The target is a DUF3221 domain-containing protein from Chloroflexota, or possibly one domain of it.

Target sequence: MALFLLLTTACGGGYTKDDVAGVKQVRGQIVGVVGRNIAEIELLTIRDDAGQEYIFTTEGFVEFTPSHLKEHQLFGQTVLVTYVERDGRLVAVEIGD

The binder is a 92-residue minibinder with three helices.

Starting sequence: SSSDDDDDDDDDERRFKRFIRIVREMREELLRRVKNGNGNIRKAASKLEKFFDDFFRRYGSAEHAFKRSYKTIIRDVQKLAKMAQKVLDAAN

Predicted starting complex, target first:
Amino acid sequence: MALFLLLTTACGGGYTKDDVAGVKQVRGQIVGVVGRNIAEIELLTIRDDAGQEYIFTTEGFVEFTPSHLKEHQLFGQTVLVTYVERDGRLVAVEIGD
Amino acid sequence: SSSDDDDDDDDDERRFKRFIRIVREMREELLRRVKNGNGNIRKAASKLEKFFDDFFRRYGSAEHAFKRSYKTIIRDVQKLAKMAQKVLDAAN
């Protein structure tokens, strides 16, 4: 077991051992948004400056609703996604401007 | 200096304001979608309005948010989202 230990955030030790080392960021234009419900994101697809597409899911609340992200998509506003890889999927843990 | 006065209150306030914004946006989206709903849907949305009002009464100031756990606010927002989604599903 890697011992980067739960150096991750706050007393919420629910993160895996590679939260610190595996946390990445990417900025891009929103290509698609699928809501899980009125407030949670099921899928977020973005494309970065190099044309690489990223498909994220979430495992709970992020800072924006599906409708808010669809507005960003409509107006061509980029977002900065902070994410981890978990079980072969990319999980957005923060979304900002 | 002592950290009890300067411990990241701005970050907590910023996160709190984001949750308030999410709940306000949910309320607005719900109202837009049920505007043409039948009487039962309108009644369900009206009951949910009381839950939104109660949420804002409970969490309407930064002082109250600092006195409550971050997890409690998240749970309350998730509950509101689930209730709102049920109303929207019934409207379809």
């Amino acid at each position: 077991m890697a011992l980067f230990l739960l150096l991750t955030t706050a007393c919420g030790g629910g993160y895996t051992k590679d939260d610190v080392a595996g946390v990445k960021q990417v900025r891009g234009q929103i290509v698609g948004v699928v809501g899980r419900n009125i407030a949670e994101i099921e899928l977020l697809t973005i494309r970065d400056d190099a044309g690489q597409e990223y498909i994220f899911t979430t495992e709970g609340f992020v800072e924006f609703t599906p409708s808010h992200l669809k507005e960003h998509q409509l107006f061509g506003q980029t977002v900065l996604v902070t994410y981890v890889e978990r079980d072969g999927r990319l999980v957005a843990v923060e979304i900002g401007d | 200096s002592s950290s009890d006065d300067d411990d990241d209150d701005d970050d907590d306030e910023r996160r709190f304001k984001r949750f308030i914004r999410i709940v306000r946006e949910m309320r607005e989206e719900l109202l837009r979608r049920v505007k043409n709903g039948n009487g039962n849907i309108r009644k369900a949305a009206s009951k949910l309005e009381k839950f939104f009002d109660d949420f804002f009464r409970r969490y309407g100031s930064a002082e109250h948010a600092f006195k409550r756990s971050y997890k409690t606010i998240i749970r309350d927002v998730q509950k509101l989202a689930k209730m709102a989604q049920k109303v929207l599903d019934a409207a379809n």

The site on the target combines loop residues (Ile38, Ala39, Gly60, Phe61, Glu63, Phe64, Thr65 and Asp97), strand residues (Asn37, Glu40 and Val93 through Gly96) and the helical Ser67 and His68. All structures and binding effects here are computed, not measured.

Each design mutates the parent sequence, meaning the best binder so far. The first parent is the starting sequence, which has no reliable predicted position on the target.

## Design 1: Arg21Lys/Gln85Phe

The predicted effect of Arg21Lys/Gln85Phe is unfavorable for binding. Helix 1 keeps a positive charge at position 21, while helix 3 trades a polar amide for an aromatic ring. Neither parent nor variant docks convincingly, so contacts cannot explain the result.

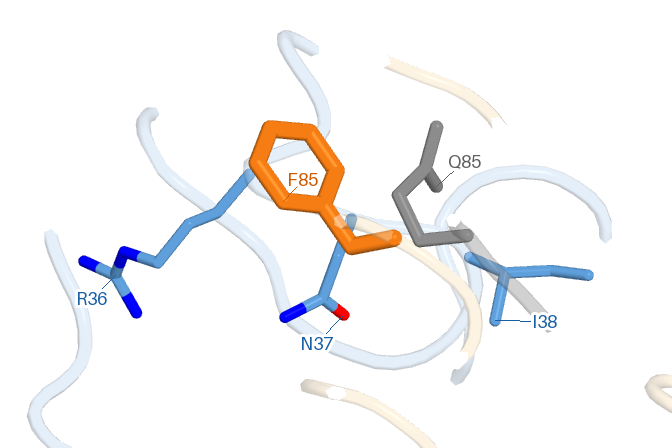
Gln85Phe near target Arg36, Asn37 and Ile38, with the old side chain gray, the new one orange and target residues blue. These views use one predicted model apiece and draw its polar contacts as dashes; a bond that most other predictions lack is treated as absent in the text.

## Design 2: Ala84Thr/Gln85Ala

Ala84Thr/Gln85Ala is computed to destabilize the complex. Helix 3 loses an amide and gains a beta-branched threonine, which generally suits helices less well than alanine. With the binder's placement still uncertain, neither mutation can be singled out.

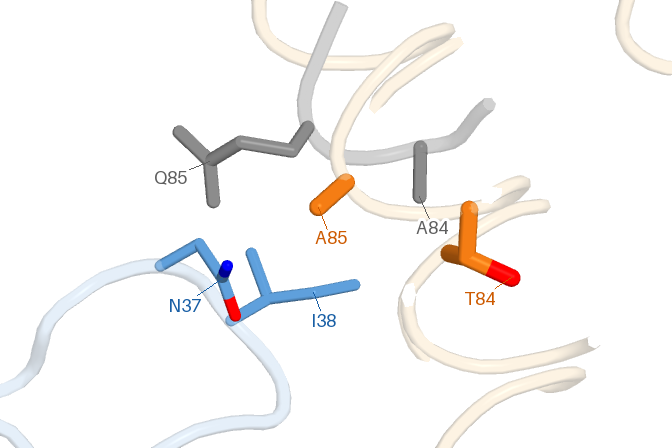
Ala84Thr/Gln85Ala beside target Asn37 and Ile38.

## Design 3: Ala81Gly

On this prediction, Ala81Gly would make binding weaker. Glycine removes a methyl group and frees the backbone, so it may loosen helix 3, but there is no dependable model of the complex to check this against.

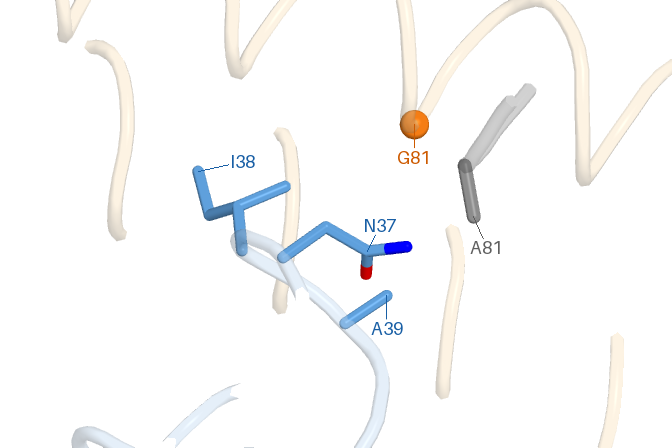
Ala81Gly with target Asn37, Ile38 and Ala39.

## Design 4: Glu25Asp/Ala84Leu/Gln85Asn

For Glu25Asp/Ala84Leu/Gln85Asn, the expected consequence is that binding worsens. Two polar side chains shorten, one each in helices 1 and 3, and position 84 gains hydrophobic bulk. The binder again finds no clear placement, leaving the cause open.

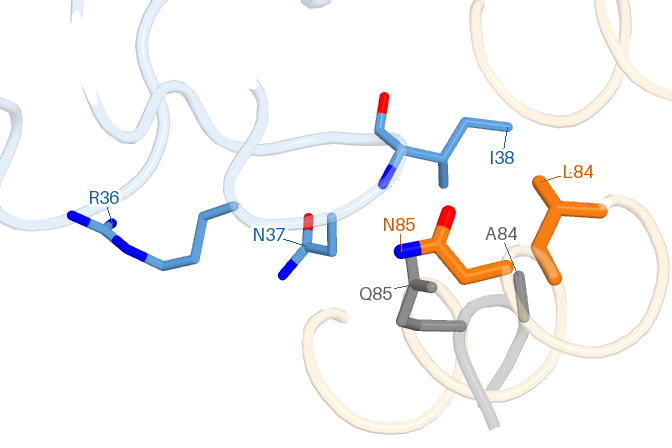
Ala84Leu/Gln85Asn near target Arg36, Asn37 and Ile38.

## Design 5: Met26Trp/Ala81Tyr

Carrying Met26Trp/Ala81Tyr, the binder is predicted to bind less readily. Large aromatic rings can bury much surface if there is room for them, but adding them to helices 1 and 3 produces no well-defined interface. The starting sequence remains the parent.

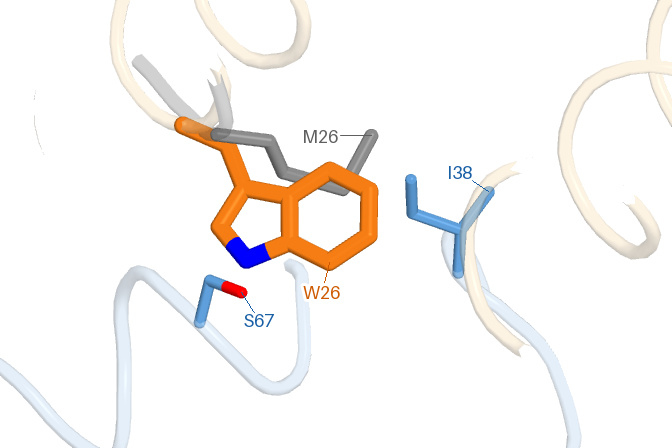
Met26Trp near target Ile38 and Ser67, with the old binder laid onto the new pose.

## Design 6: Phe19Leu

The computed effect of Phe19Leu is favorable for binding. The binder now takes a definite position, with Leu19 in helix 1 resting against target Phe61. Leucine is hydrophobic but smaller than phenylalanine, and may fit more easily beside the target's ring. This design becomes the parent sequence.

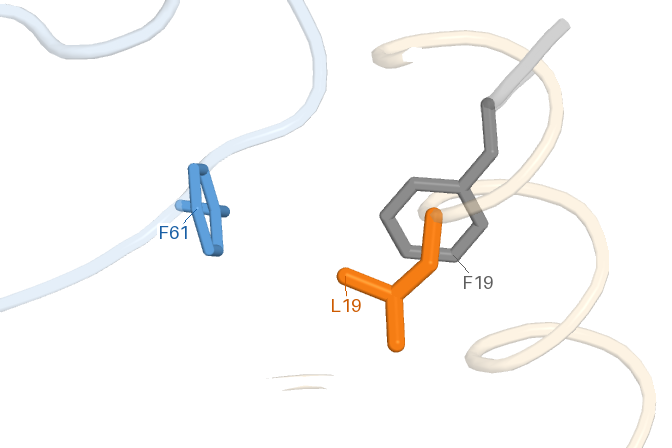
Phe19Leu beside target Phe61.

## Design 7: Glu25Asp

Glu25Asp leaves the modelled stability of the complex about unchanged. In helix 1, Glu25 hydrogen-bonds to target Thr65. The shorter aspartate instead lies against target Thr65 and His68 and hydrogen-bonds to the histidine. One polar contact seems to replace another, and the parent sequence keeps Glu25.

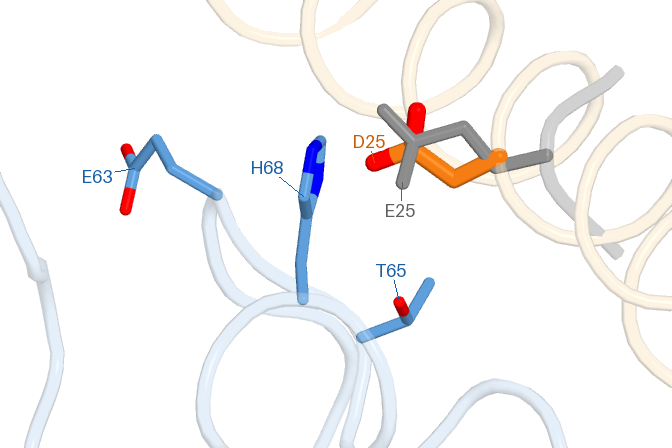
Glu25Asp with target Glu63, Thr65 and His68.

## Design 8: Arg15Ile/Gln85Ala

By this prediction, Arg15Ile/Gln85Ala would make binding much weaker. In the parent sequence, Arg15 in helix 1 has no lasting target contact, whereas Gln85 touches target Asn37 and hydrogen-bonds to the backbone of target Ile38. The variant no longer docks reliably. Alanine's side chain cannot make that bond, although losing the arginine could also matter.

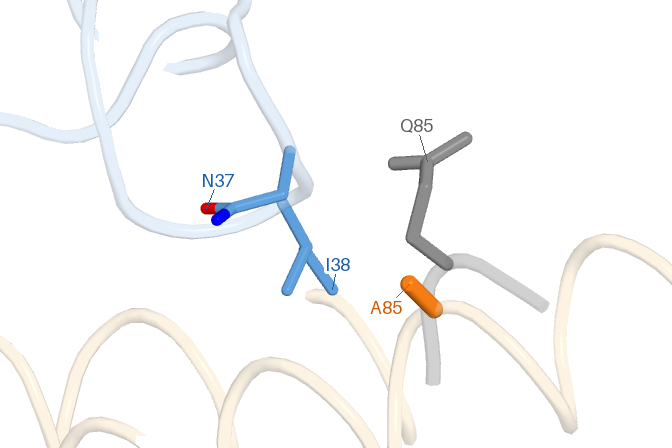
Gln85Ala next to target Asn37 and Ile38.

## Design 9: Asp7Ala/Ile22Ala

With Asp7Ala/Ile22Ala, predicted binding improves greatly. Position 7, early in helix 1, has no steady partner on the target before or after. Ile22 lies against target Phe61 and Phe64, while Ala22 meets target Phe61 and Glu63.

Elsewhere, binder Arg18 gains contact with target Phe64, and binder Arg21 and Tyr70 gain hydrogen bonds to target His68 and Glu63, respectively. Binder Gln78 leaves target Phe61. The smaller residue at 22 plausibly lets the helices settle into a better fit, though neither mutation is tested alone. Both enter the parent sequence.

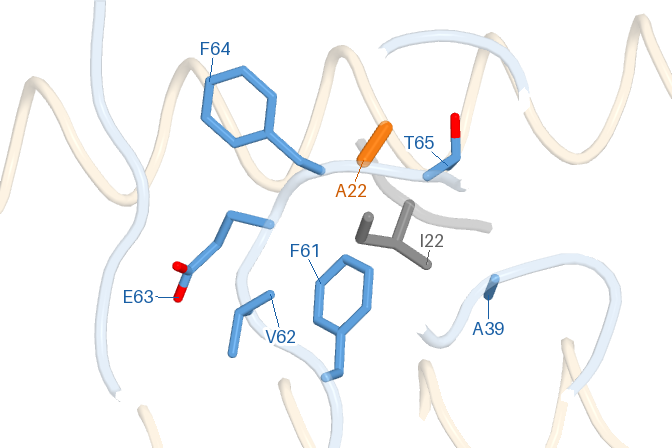
Ile22Ala among target Phe61, Glu63, Phe64 and Thr65.

## Design 10: Asp11Tyr

With Asp11Tyr, the binder is expected to engage the target less readily. Asp11 in helix 1 makes no persistent contact, while tyrosine touches and hydrogen-bonds to target Glu94. The contacts do not explain the decline, a reminder that an added interaction need not improve a design.

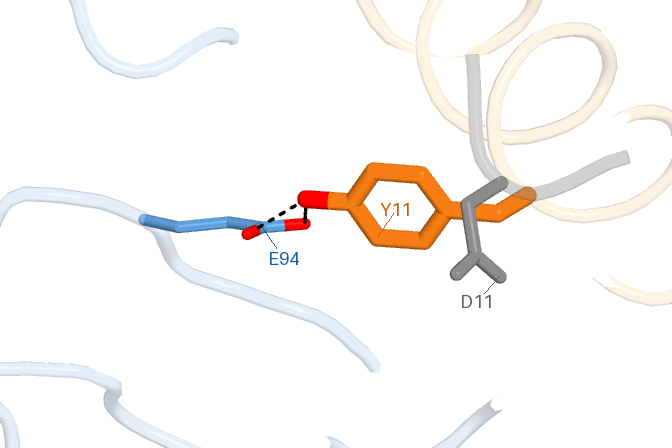
Asp11Tyr near target Glu94, with the old binder superimposed on the new pose.

## Design 11: Ala22Ser/Tyr70Lys/Gln78Arg

The predicted effect of Ala22Ser/Tyr70Lys/Gln78Arg is strongly unfavorable. In the parent sequence, Ala22 sits against target Phe61 and Glu63, while Tyr70 and Gln78 in helix 3 hydrogen-bond to target Glu63 and Glu40, respectively. The variant has no dependable placement, despite offering positive charges to those acids. Altered hydrogen-bond geometry or a polar hydroxyl beside the target's ring could be responsible.

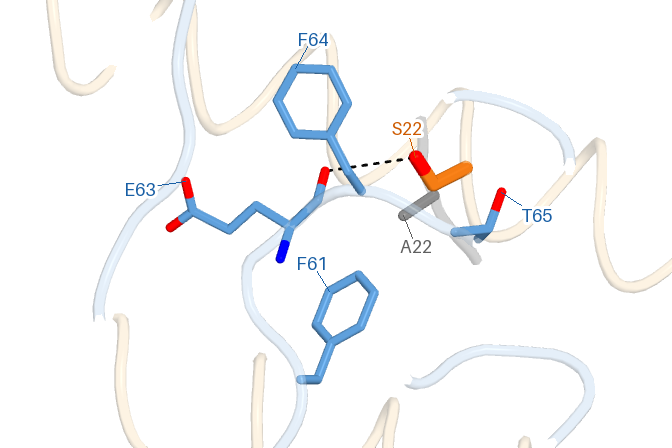
Ala22Ser with target Phe61, Glu63, Phe64 and Thr65.

## Design 12: Glu25Gln/Met26Gln

Glu25Gln/Met26Gln greatly destabilizes the modelled complex. Binder Glu25 touches and hydrogen-bonds to target His68, and binder Met26 covers target Ile38 and Ala39. With glutamine at both positions, docking becomes uncertain. A polar amide is probably a poor match for that hydrophobic patch, but the lost charge at 25 may contribute.

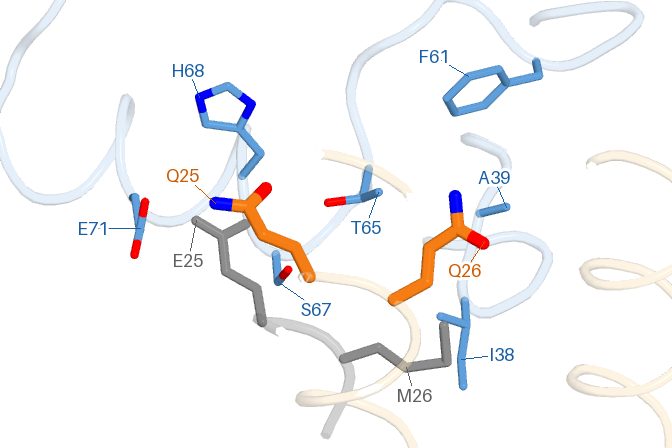
Glu25Gln/Met26Gln near target Ile38, Ala39, Thr65 and His68.

## Design 13: Ala22Val/Asp54Arg

On this calculation, Ala22Val/Asp54Arg would make binding far weaker. Val22 keeps alanine's contact with target Phe61 but not with target Glu63, while position 54 in helix 2 stays out of the interface.

Binder Arg18 shifts from target Phe64 to Glu63, binder Arg21 and Tyr70 lose their hydrogen bonds, and binder Glu29 and Gln78 pick up target Ser67 and Phe61, respectively. This largely reverses the rearrangement in design 9, suggesting that bulk at 22 interferes, though Asp54Arg cannot be excluded.

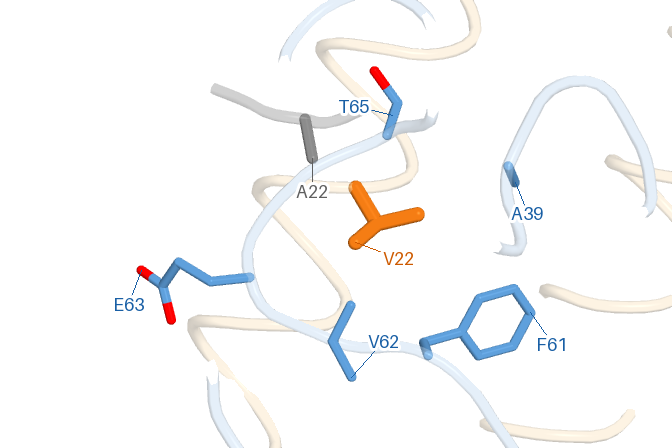
Ala22Val among target Ala39, Phe61, Glu63 and Thr65.

## Design 14: Glu25Asp

When Glu25Asp is made in the current parent sequence, predicted binding worsens. Aspartate retains the hydrogen bond to target His68 but no longer nestles against it, perhaps for lack of reach. Binder Arg15 gains a salt bridge to target Glu94, and binder Arg18 a hydrogen bond to the backbone of target Ile95, apparently without compensating. The same mutation is about neutral in design 7, so its effect depends on the surrounding sequence.

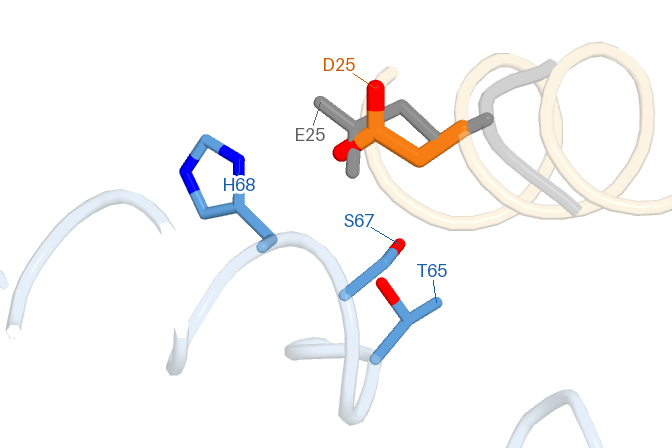
Glu25Asp beside target Thr65, Ser67 and His68.

## Design 15: Arg21Glu

Bearing Arg21Glu, the binder is predicted to bind far less readily. Arg21 leans on and hydrogen-bonds to target His68, whereas glutamate finds no steady partner. Binder Arg18 also loses its salt bridge to target Glu94 and comes to touch target Glu63. The likely costs are the loss of a long hydrogen-bond donor and an added negative charge facing an acidic site.

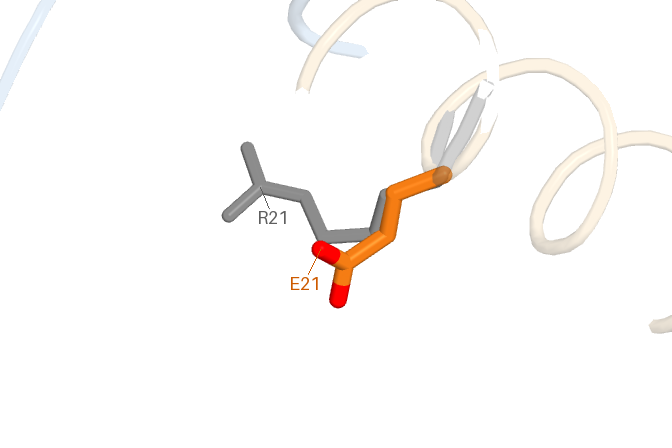
Arg21Glu, with the old binder laid onto the new pose and no target residue close enough to draw.

## Design 16: Ala22Val/Met26Ile/Lys82Ser

The computed effect of Ala22Val/Met26Ile/Lys82Ser is highly unfavorable. Val22 adds target Thr65 to alanine's contacts, Ile26 still meets target Ile38 and Ala39, and position 82 in helix 3 has no stable contact either way. Binder Arg18 loses its salt bridge to target Glu94, and binder Gln78 returns to target Phe61, as in design 13. The shared valine is a reasonable suspect, but is never isolated.

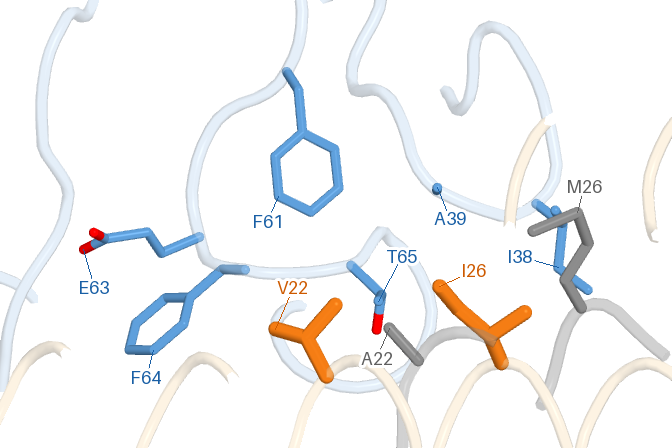
Ala22Val/Met26Ile with target Ile38, Ala39, Phe61, Glu63 and Thr65.

## Design 17: Arg18Gln/Ala22Lys

Arg18Gln/Ala22Lys is predicted to destabilize the complex severely. In the parent sequence, Arg18 lies against target Phe64 and pairs with target Glu94, a salt bridge that neutral glutamine cannot form. Lysine puts a long, charged chain where Ala22 meets target Phe61 and Glu63. Either change could explain why the variant cannot be placed reliably.

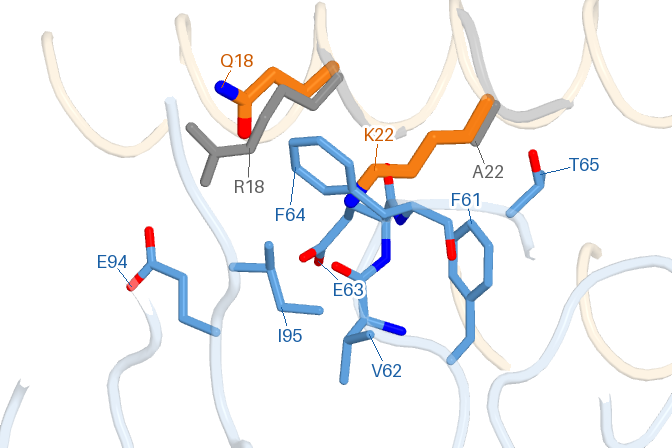
Arg18Gln/Ala22Lys near target Phe61, Glu63, Phe64 and Glu94, with the variant laid onto the earlier design's pose.

## Design 18: Glu28Arg/Gly37Ala/Asp54Ala

On this prediction, Glu28Arg/Gly37Ala/Asp54Ala would make binding stronger. These binder positions lie in helix 1, a loop and helix 2, and none contacts the target steadily before or after. Binder Arg15, however, gains contact and a salt bridge with target Glu94. The benefit is presumably indirect: a more positive binder may suit the acidic site, and the alanines may steady the fold. All three mutations are carried forward.

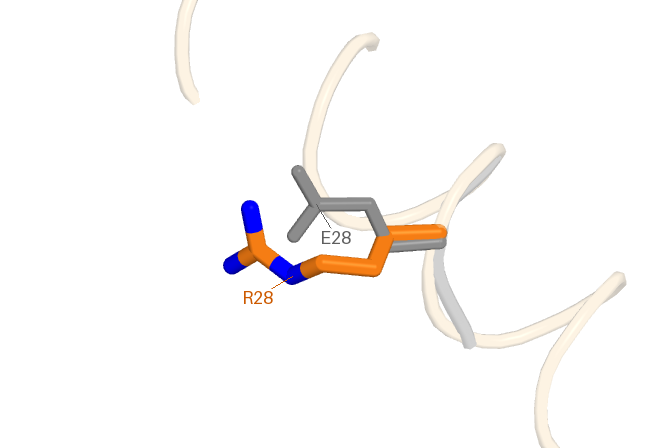
Glu28Arg, with no target residue near enough to be drawn.

## The final design

Design 18 is the best overall, with far better predicted binding than the start and a confidently modelled interface. It carries Asp7Ala/Phe19Leu/Ile22Ala/Glu28Arg/Gly37Ala/Asp54Ala.

Final sequence: SSSDDDADDDDDERRFKRLIRAVREMRRELLRRVKNANGNIRKAASKLEKFFDAFFRRYGSAEHAFKRSYKTIIRDVQKLAKMAQKVLDAAN

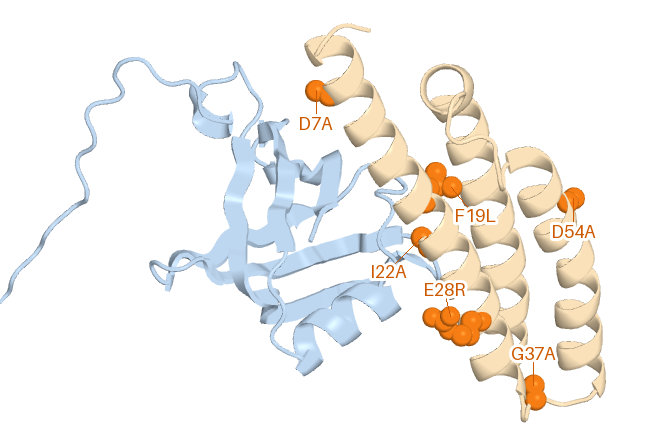
The whole final complex, with the target pale blue, the binder pale orange and side chains that differ from the start as orange spheres.

## What this target wants

The predictions favor a compact hydrophobic center built from binder helices 1 and 3. Binder Leu19, Ala22, Ile74 and Val77 gather around target Phe61. Leucine is preferred to phenylalanine at 19, and a small nonpolar residue appears best at 22, although that position is only changed alongside others. Nearby, binder Met26 covers target Ile38 and Ala39, with binder Glu29 and Leu88 also touching the isoleucine.

Around this center, the predictions favor long polar side chains. Binder Arg15 and Arg18 form salt bridges with target Glu94; the first also pairs with target Glu63, and the second reaches target Phe64 and the Ile95 backbone. Binder Arg21 and Glu25 hydrogen-bond to target His68, with the glutamate also bonding to target Thr65. From helix 3, Tyr70, Gln78 and Gln85 hydrogen-bond to target Glu63, Glu40 and the Ile38 backbone, respectively.

Single mutations in the binder argue against an acid at 21, a shortened acid at 25, tyrosine at 11 and, in the starting sequence, glycine at 81. Combined mutations argue less directly against larger or polar residues at 22, replacing Met26, and removing the interface arginines or the hydrogen-bonding residues of helix 3. Extra contacts alone are a poor guide: the predictions favor designs that keep the close fit at target Phe61 together with the polar interactions around it.